# Charge and Grease on a Helical Toxin Face

A flat helical surface that is partly oily and partly charged poses an awkward problem for a binder. Nonpolar side chains must cover the greasy strip without crowding it, while charged side chains must meet partners of the opposite sign only a short distance away. The target here was a type II toxin-antitoxin system RelE/ParE family toxin from Planctomycetota, and the binder was a nanobody. Toxins of this kind are normally held in check by a partner antitoxin. Nothing below was measured at the bench: structures and binding outcomes alike are computational predictions.

Target sequence: MSYDVVILRRAEEQLVEIATWISQRSLDGAARWLDAFDAATHQLRENPLNSSLAPEDEFVETEIRHVFFRTRRGATYRAIFTIIDREVRVLQVRGPGQSLVRPEDLPK

Starting nanobody sequence: QVQLVESGGGLVQAGGSLRLSCAASGSVSNIRWMGWYRQAPGKQRELVAAIVFGRVTLYADSVKGRFTLSRDNAKNTVYLQMNSLKPEDTAVYYCNVQSLERYWGQGTQVTVSS

This is the structural model for those sequences.
């Protein structure tokens, strides 16, 4: 009934980079931020179609969606994903002010 | 279902060393976070050290240079080498693994006497 959530290599790299950056200011903040990401992926396990289409969806034929997550005092991030069969594939993670993912970095 | 088995705690004099281990077993895939928290009596649980996606190790400032976290990827096991132990390191140490869900071990007591 639920979906499998798979974090692809580029998204994993971005999660590590962001968590490391946050940890330089607050180790607990990095932990809470990763918990917020995990909560978002839990929502995707149950109902990924409830998440809206991402702006990137307009650049490619593959359906691209996103889900937002944040800590109480932190900026809002978004996880960009696609759905293939029963898998939610997390493609990238974007922070505030970041440009859209370029079409060449999205699945065809 | 993930099961965490912790070991290596005990009583040690200040300046001494202990090595904690935590083995994760069961349906373990896509581990995103694996590490150690601790909780002293009357205090909140705090992060001690963790490996994020098997790539970067984060440490609390209070343990940097004294504690080393390492991982045996083949066994899904993390080790916390604790050197130069101080009485303020006395706490119950909990293993924590996060995949799609967060799992906690039962805790292992570390007591550092002066």
């Amino acid at each position: 009934m639920s979906y499998d959530v798979v974090i692809l290599r580029r998204a994993e790299e971005q999660l590590v980079e962001i968590a490391t950056w946050i940890s330089q200011r607050s180790l607990d903040g990095a932990a809470r931020w990763l918990d917020a990401f995990d909560a978002a992926t839990h929502q995707l396990r149950e109902n990924p179609l409830n998440s809206s289409l991402a702006p990137e969806d307009e650049f490619v034929e593959t359906e691209i969606r996103h889900v937002f997550f944040r800590t109480r005092r932190g900026a809002t991030y978004r996880a960009i994903f696609t759905i293939i069969d029963r898998e939610v594939r997390v493609l990238q993670v974007r922070g505030p002010g970041q440009s859209l993912v370029r079409p060449e970095d999205l699945p065809k | 279902q993930v099961q965490l088995v912790e070991s290596g705690g005990g009583l040690v004099q200040a300046g001494g060393s202990l090595r904690l281990s935590c083995a994760a077993s069961g349906s373990v895939s896509n581990i995103r976070w694996m590490g150690w928290y601790r909780q002293a009596p009357g205090k909140q649980r705090e992060l001690v050290a963790a490996i994020v996606f098997g790539r970067v190790t984060l440490y609390a400032d209070s343990v940097k240079g004294r504690f080393t976290l390492s991982r045996d990827n083949a066994k899904n096991t993390v080790y916390l080498q604790m050197n130069s132990l101080k009485p303020e390191d006395t706490a119950v140490y909990y293993c924590n693994v996060q995949s799609l869900e967060r799992y906690w071990g039962q805790g292992t007591q570390v007591t550092v006497s002066s």

Residues were numbered sequentially along each chain. The target's site offered a nonpolar strip (I7, L15, V16, L27, A31, L34), acids at E12, D35 and D38, and bases at R9 and R45. In the starting model, the binder's CDR2 lay along the strip, with F53 against I7, E12, L15 and V16. R32 in CDR1 reached D38 and T41. In CDR3, E101 paired with R45 and R102 with D35. This was the first baseline, and each design below changed one residue of the current one.

## The tip of CDR2

The first swap was G54D, in the binder's CDR2. What happened to predicted binding with G54D was that it went up, and D54 entered the baseline. Neither G54 nor D54 held a steady contact with the target. The one recorded change lay elsewhere, where the binder's L100 now also touched the target's V5. The contacts do not explain the gain.

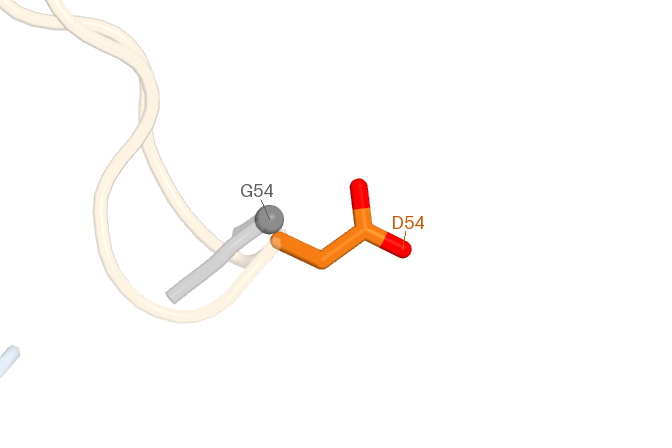
Close-up of G54D, with the old side chain in gray and the new one in orange; target residues are colored blue in these views, but none is close enough to be drawn here. Here and below, any dashes link polar atoms that lie close in one sampled model; the text goes by what most predictions agree on, which may be fewer bonds.

The next swap was F53Y, one position earlier. With F53Y installed, the binder was predicted to prove inferior, and F53 stayed. Y53 still rested on the target's E12, L15 and V16 but lost I7. R32 also left I7, L100 left V5, and E101 no longer paired with R45. The added hydroxyl probably suited this largely nonpolar pocket less well than a plain aromatic ring.

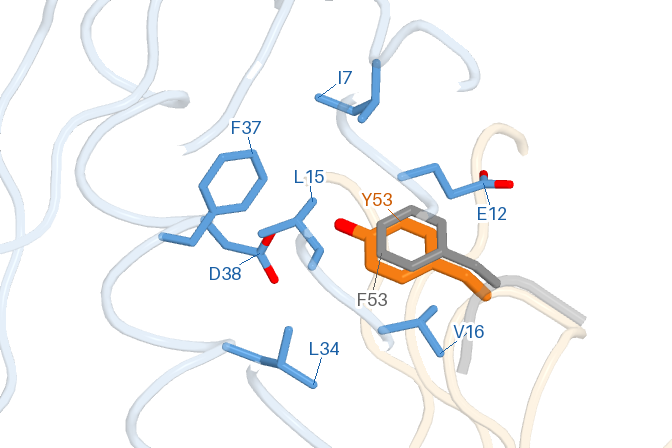
Close-up of F53Y with the target's I7, E12, L15, V16, L34, F37 and D38.

## CDR3 beside R45

In CDR3, the swap was L100H. When compared with the baseline, L100H produced looser predicted binding, and L100 was kept. L100 had lain against the target's V5 and R45; H100 touched only R45, and the neighboring salt bridge from E101 to R45 disappeared. A likely reason is that histidine, being more polar, was a poorer partner for V5 than leucine.

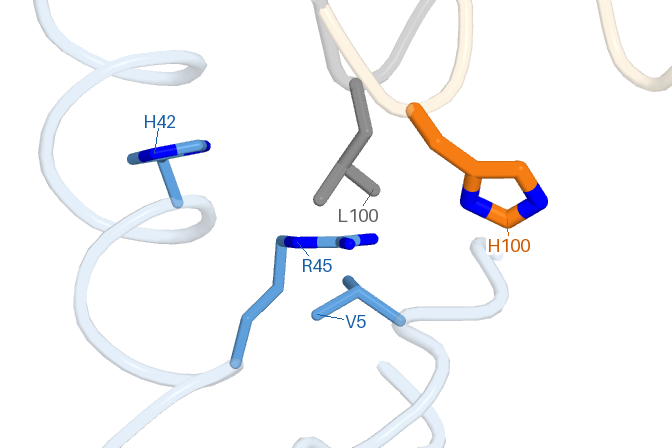
Close-up of L100H with the target's V5, H42 and R45.

Next door, the swap was E101L. What happened to predicted binding with E101L was that it went down, so E101 remained. E101 had formed a salt bridge with the target's R45, whereas L101 made only a slight contact with H42. L100 also lost V5. An uncharged side chain cannot pair with an arginine, which plausibly accounts for the loss.

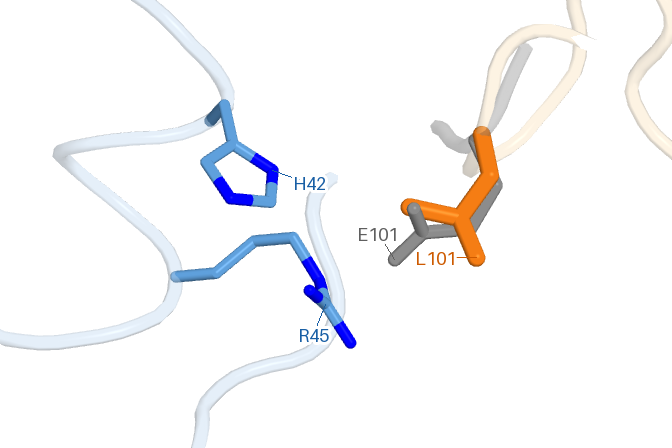
Close-up of E101L with the target's H42 and R45.

## CDR2 along the nonpolar strip

V56F placed a larger, aromatic side chain in CDR2. With V56F installed, the binder was predicted to prove far inferior, and V56 stayed. V56 had sat against the target's V16. For F56 the model gave no reliable placement, so its contacts cannot be read. Phenylalanine's extra bulk may have been too much for the space, though that is only an inference from size.

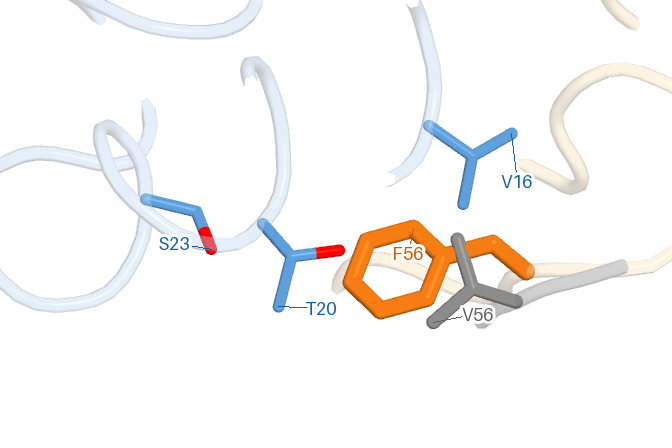
Close-up of V56F with the target's V16, T20 and S23.

Position 53 came up again with F53W. When compared with the baseline, F53W produced much looser predicted binding, and F53 was retained. W53 kept E12, L15 and V16 and gained a hydrogen bond to E12, but it lost I7. Elsewhere, R32 lost its hydrogen bond to T41 and V52 its contact with L34. The larger ring system probably fitted less well, and the new hydrogen bond did not make up for it.

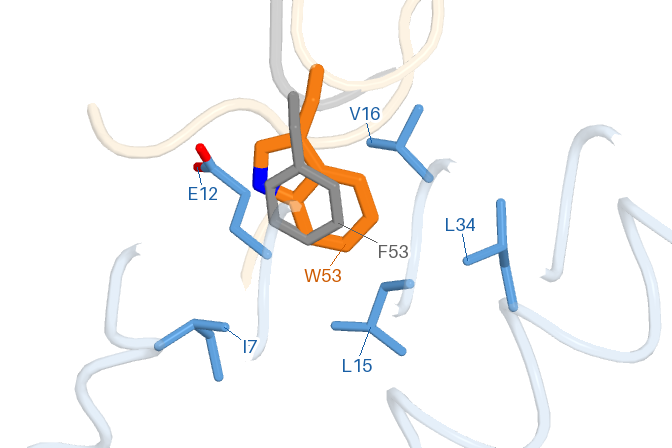
Close-up of F53W with the target's I7, E12, L15, V16 and L34.

R55E reversed a charge in the same loop. What happened to predicted binding with R55E was that it went down, and R55 was kept. R55 had paired with the target's E12 and lain against V16, despite having the like-charged R9 nearby. E55 paired with R9 instead, but now stood close to E12, acid beside acid, and no longer covered V16. One salt bridge had replaced another, so the lost V16 contact may have tipped the balance.

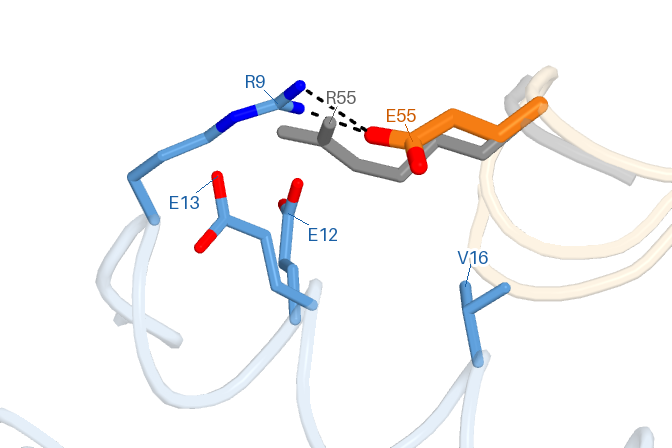
Close-up of R55E with the target's R9, E12, E13 and V16.

At the start of the loop, the swap was V52K. With V52K installed, the binder was predicted to prove far inferior, and V52 stayed. V52 had rested on the target's L34; K52 had no dependable modelled position. A likely reason is that a charged lysine is costly to bury against a leucine that offers it no partner.

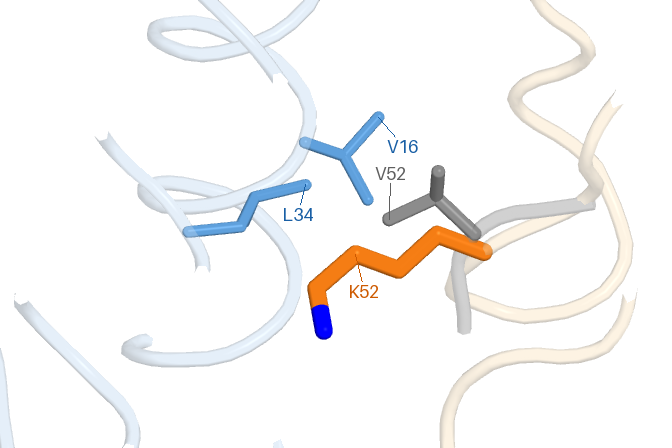
Close-up of V52K, the variant laid onto the earlier design's pose, with the target's V16 and L34.

At the far end of CDR2, the swap was L58Y. When compared with the baseline, L58Y produced much looser predicted binding, and L58 remained. Y58 kept S23 and L27 and added T20, with hydrogen bonds to both its side chain and its backbone. Yet R32 lost T41, F53 lost I7, and E101 lost R45, while Q98 gained a hydrogen bond to D35. The bulkier tyrosine may have cost the rest of the interface more than it gained locally.

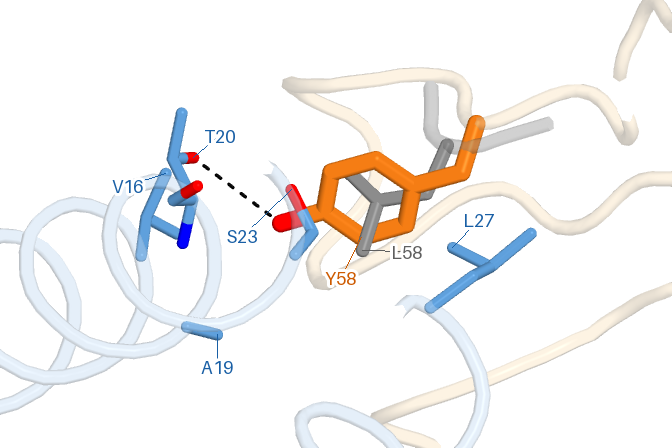
Close-up of L58Y with the target's V16, A19, T20, S23 and L27.

## The charged residues of CDR3

R102D reversed the charge at the end of CDR3. What happened to predicted binding with R102D was that it fell sharply, and R102 was kept. R102 had formed a salt bridge with the target's D35; D102 held no steady contact, and R32 lost its hydrogen bond to T41. An acid placed near the target's own acids would be expected to repel them.

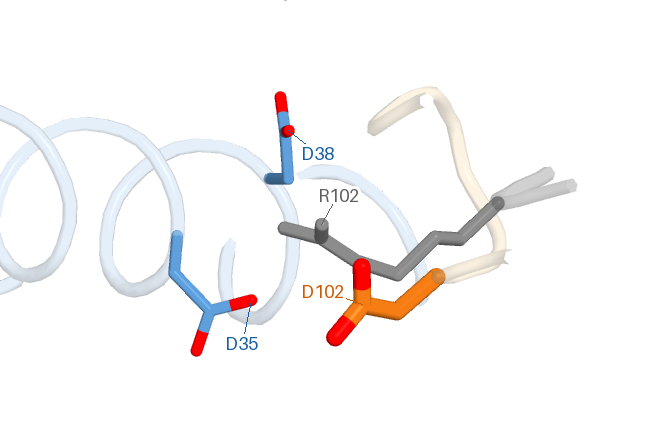
Close-up of R102D with the target's D35 and D38.

Its neighbor was then changed by E101K. With E101K installed, the binder was predicted to prove inferior, and E101 stayed. The salt bridge to the target's R45 was gone, and K101 found no steady contact in its place. R32 also lost T41, and L100 lost V5. Lysine carries the same charge as R45, so repulsion is a reasonable explanation.

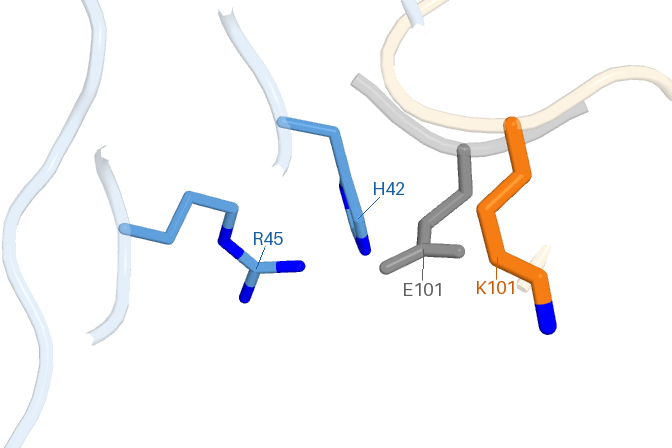
Close-up of E101K with the target's H42 and R45.

## CDR2 and the groove by L34

V52L kept position 52 nonpolar but made it slightly larger. When compared with the baseline, V52L produced tighter predicted binding, and L52 was carried forward. Both side chains rested on the target's L34. Elsewhere, L58 gave up S23, and the binder's E46 came near the like-charged D28, neither an obvious benefit. The extra nonpolar surface of leucine against L34 is the likeliest reason for the gain.

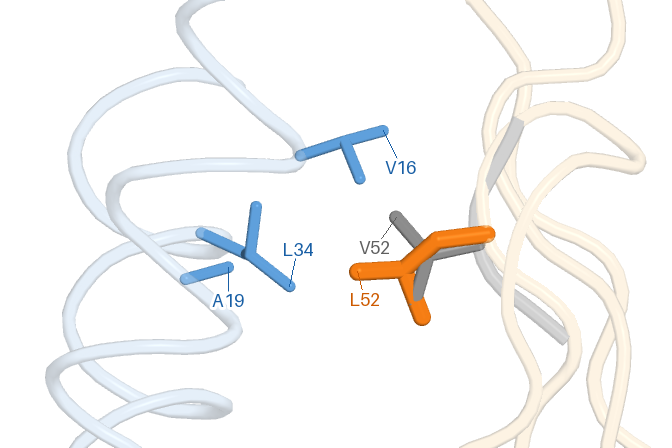
Close-up of V52L with the target's V16, A19 and L34.

L58F then put a phenylalanine at position 58. What happened to predicted binding with L58F was that it went down, so L58 stayed. L58 had touched only L27 in this baseline, whereas F58 reached A19, T20, S23 and L27. L52 also gained V16, E101 gained H42, and E46 moved clear of D28. Against that, R32 lost T41 and W33 lost D38. The wider local contact did not pay, perhaps because the larger ring disturbed the fit elsewhere.

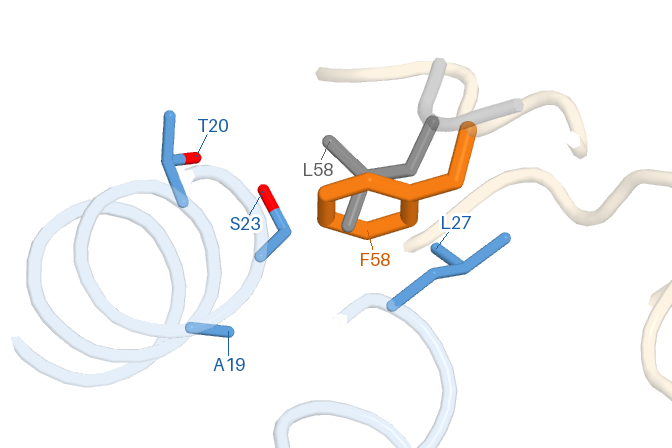
Close-up of L58F with the target's A19, T20, S23 and L27.

At position 53, the swap was F53L. With F53L installed, the binder was predicted to prove far inferior, and F53 was kept. L53 held E12, L15 and V16 but lost I7. R32 lost both I7 and T41, and W33 moved from D38 to A31, while Q98 gained L34. Leucine is smaller than phenylalanine and has no aromatic ring, so it probably filled the pocket less completely.

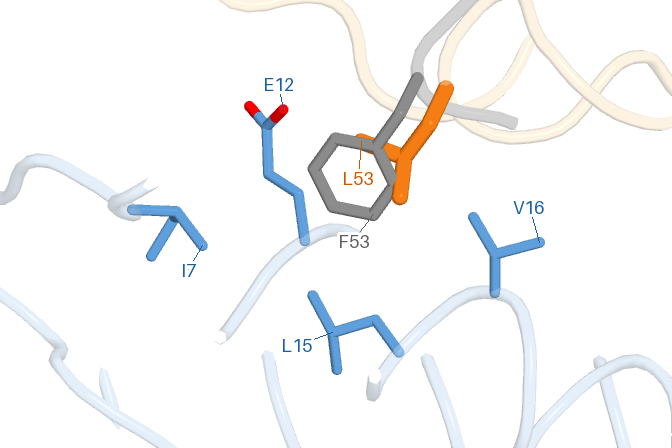
Close-up of F53L with the target's I7, E12, L15 and V16.

## CDR1 and CDR3 around the acids

In CDR1, the swap was W33R. When compared with the baseline, W33R produced tighter predicted binding, and R33 was carried forward. W33 had lain against the target's L34 and D38. R33 stayed on L34 and formed salt bridges with both D35 and D38, although Q98 lost its hydrogen bond to D38. A positive charge facing two acids is a natural explanation.

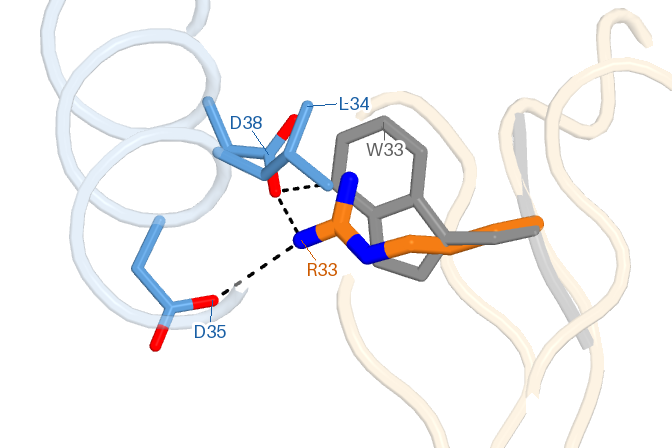
Close-up of W33R with the target's L34, D35 and D38.

In CDR3, E101D shortened an acidic side chain. What happened to predicted binding with E101D was that it stayed about the same, and E101 remained. E101 was hydrogen-bonded to the target's H42 in this baseline. D101 kept that bond and added a salt bridge with R45. The unchanged negative charge fits the even result, though the added salt bridge brought no visible benefit.

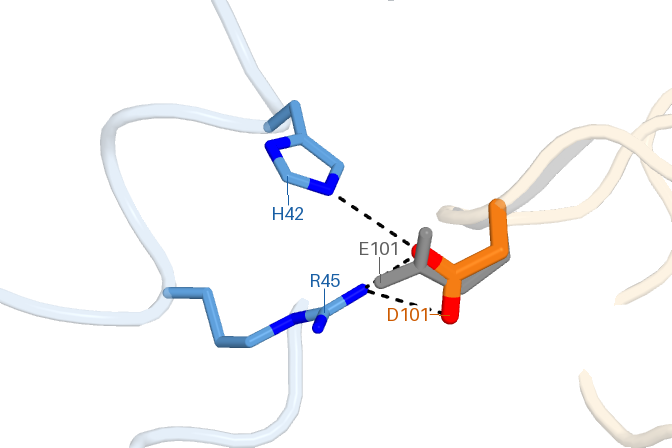
Close-up of E101D with the target's H42 and R45.

Back in CDR1, R33Q removed a charge. With R33Q installed, the binder was predicted to prove inferior, and R33 stayed. Q33 lost both salt bridges, to the target's D35 and D38, and kept only a marginal contact with L34. Glutamine is polar but uncharged, so it could not replace arginine's pairing with the acids.

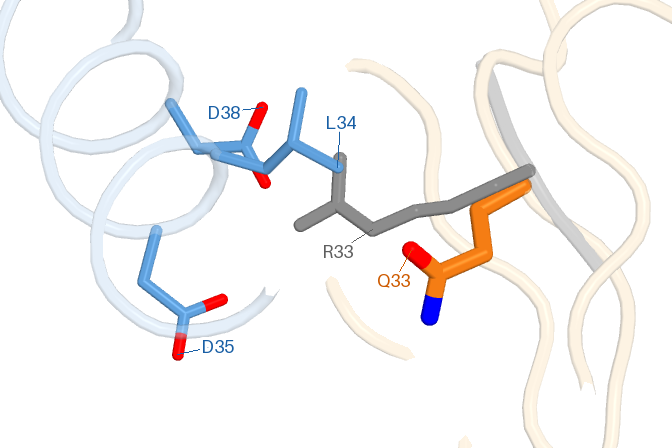
Close-up of R33Q with the target's L34, D35 and D38.

R102T trimmed the end of CDR3. When compared with the baseline, R102T produced roughly equivalent predicted binding, and R102 was retained. The salt bridge to the target's D35 vanished, and T102 made no steady contact. R33 also paired with D35 in this baseline, which may have made R102's contribution partly redundant.

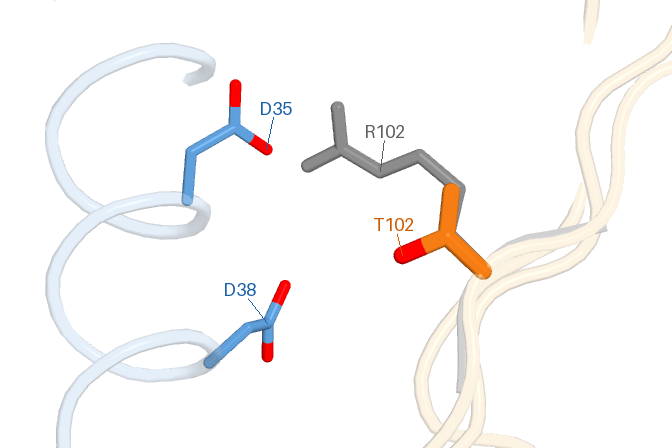
Close-up of R102T with the target's D35 and D38.

## The final interface

The best design overall carried three swaps relative to the start: G54D, V52L and W33R. Its binding was predicted to be far better than the starting nanobody's, and its interface was modelled with confidence.

Final nanobody sequence: QVQLVESGGGLVQAGGSLRLSCAASGSVSNIRRMGWYRQAPGKQRELVAAILFDRVTLYADSVKGRFTLSRDNAKNTVYLQMNSLKPEDTAVYYCNVQSLERYWGQGTQVTVSS

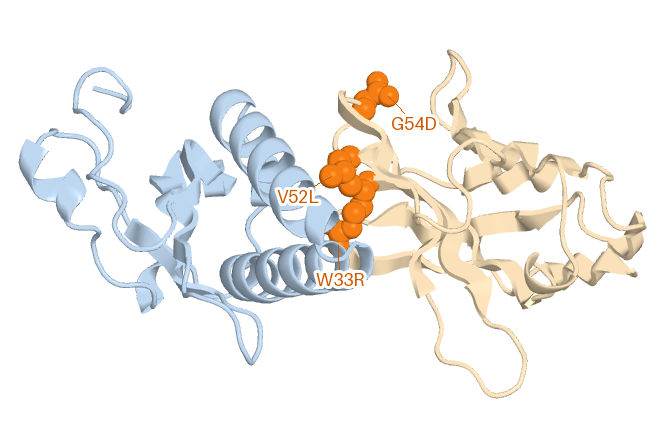
The whole final complex, with the target in pale blue, the binder in pale orange, and the side chains that differ from the start shown as orange spheres.

## What this target wants from a binder

The predictions favored a nonpolar CDR2 of closely matched size. Position 53 called for phenylalanine: tyrosine, tryptophan and leucine all lost the target's I7 and all fared worse. Position 52 favored leucine over valine against L34, and lysine there was strongly disfavored. At 58, leucine was preferred to either larger aromatic residue, even though both touched more of the target. Valine at 56 was likewise preferred to phenylalanine.

Charge had to match its surroundings. Arginine at 33 was favored beside D35 and D38, over both tryptophan and glutamine. Arginine at 55, facing E12 and V16, was preferred to glutamate. An acid suited position 101, near H42 and R45, with glutamate and aspartate about equal and leucine and lysine worse. At 102 the clearest advice was to avoid an acid; threonine did about as well as arginine once R33 was present, so a salt bridge there seemed dispensable in that setting. Leucine at 100 was preferred to histidine.

Two cautions remain. Aspartate at 54 was favored for reasons the contacts do not show. R32, which met I7, D38 and T41, was never varied, so its importance is inferred from its contacts alone. More contact was not reliably better: the predictions rewarded side chains that matched the size and charge of their immediate neighbors.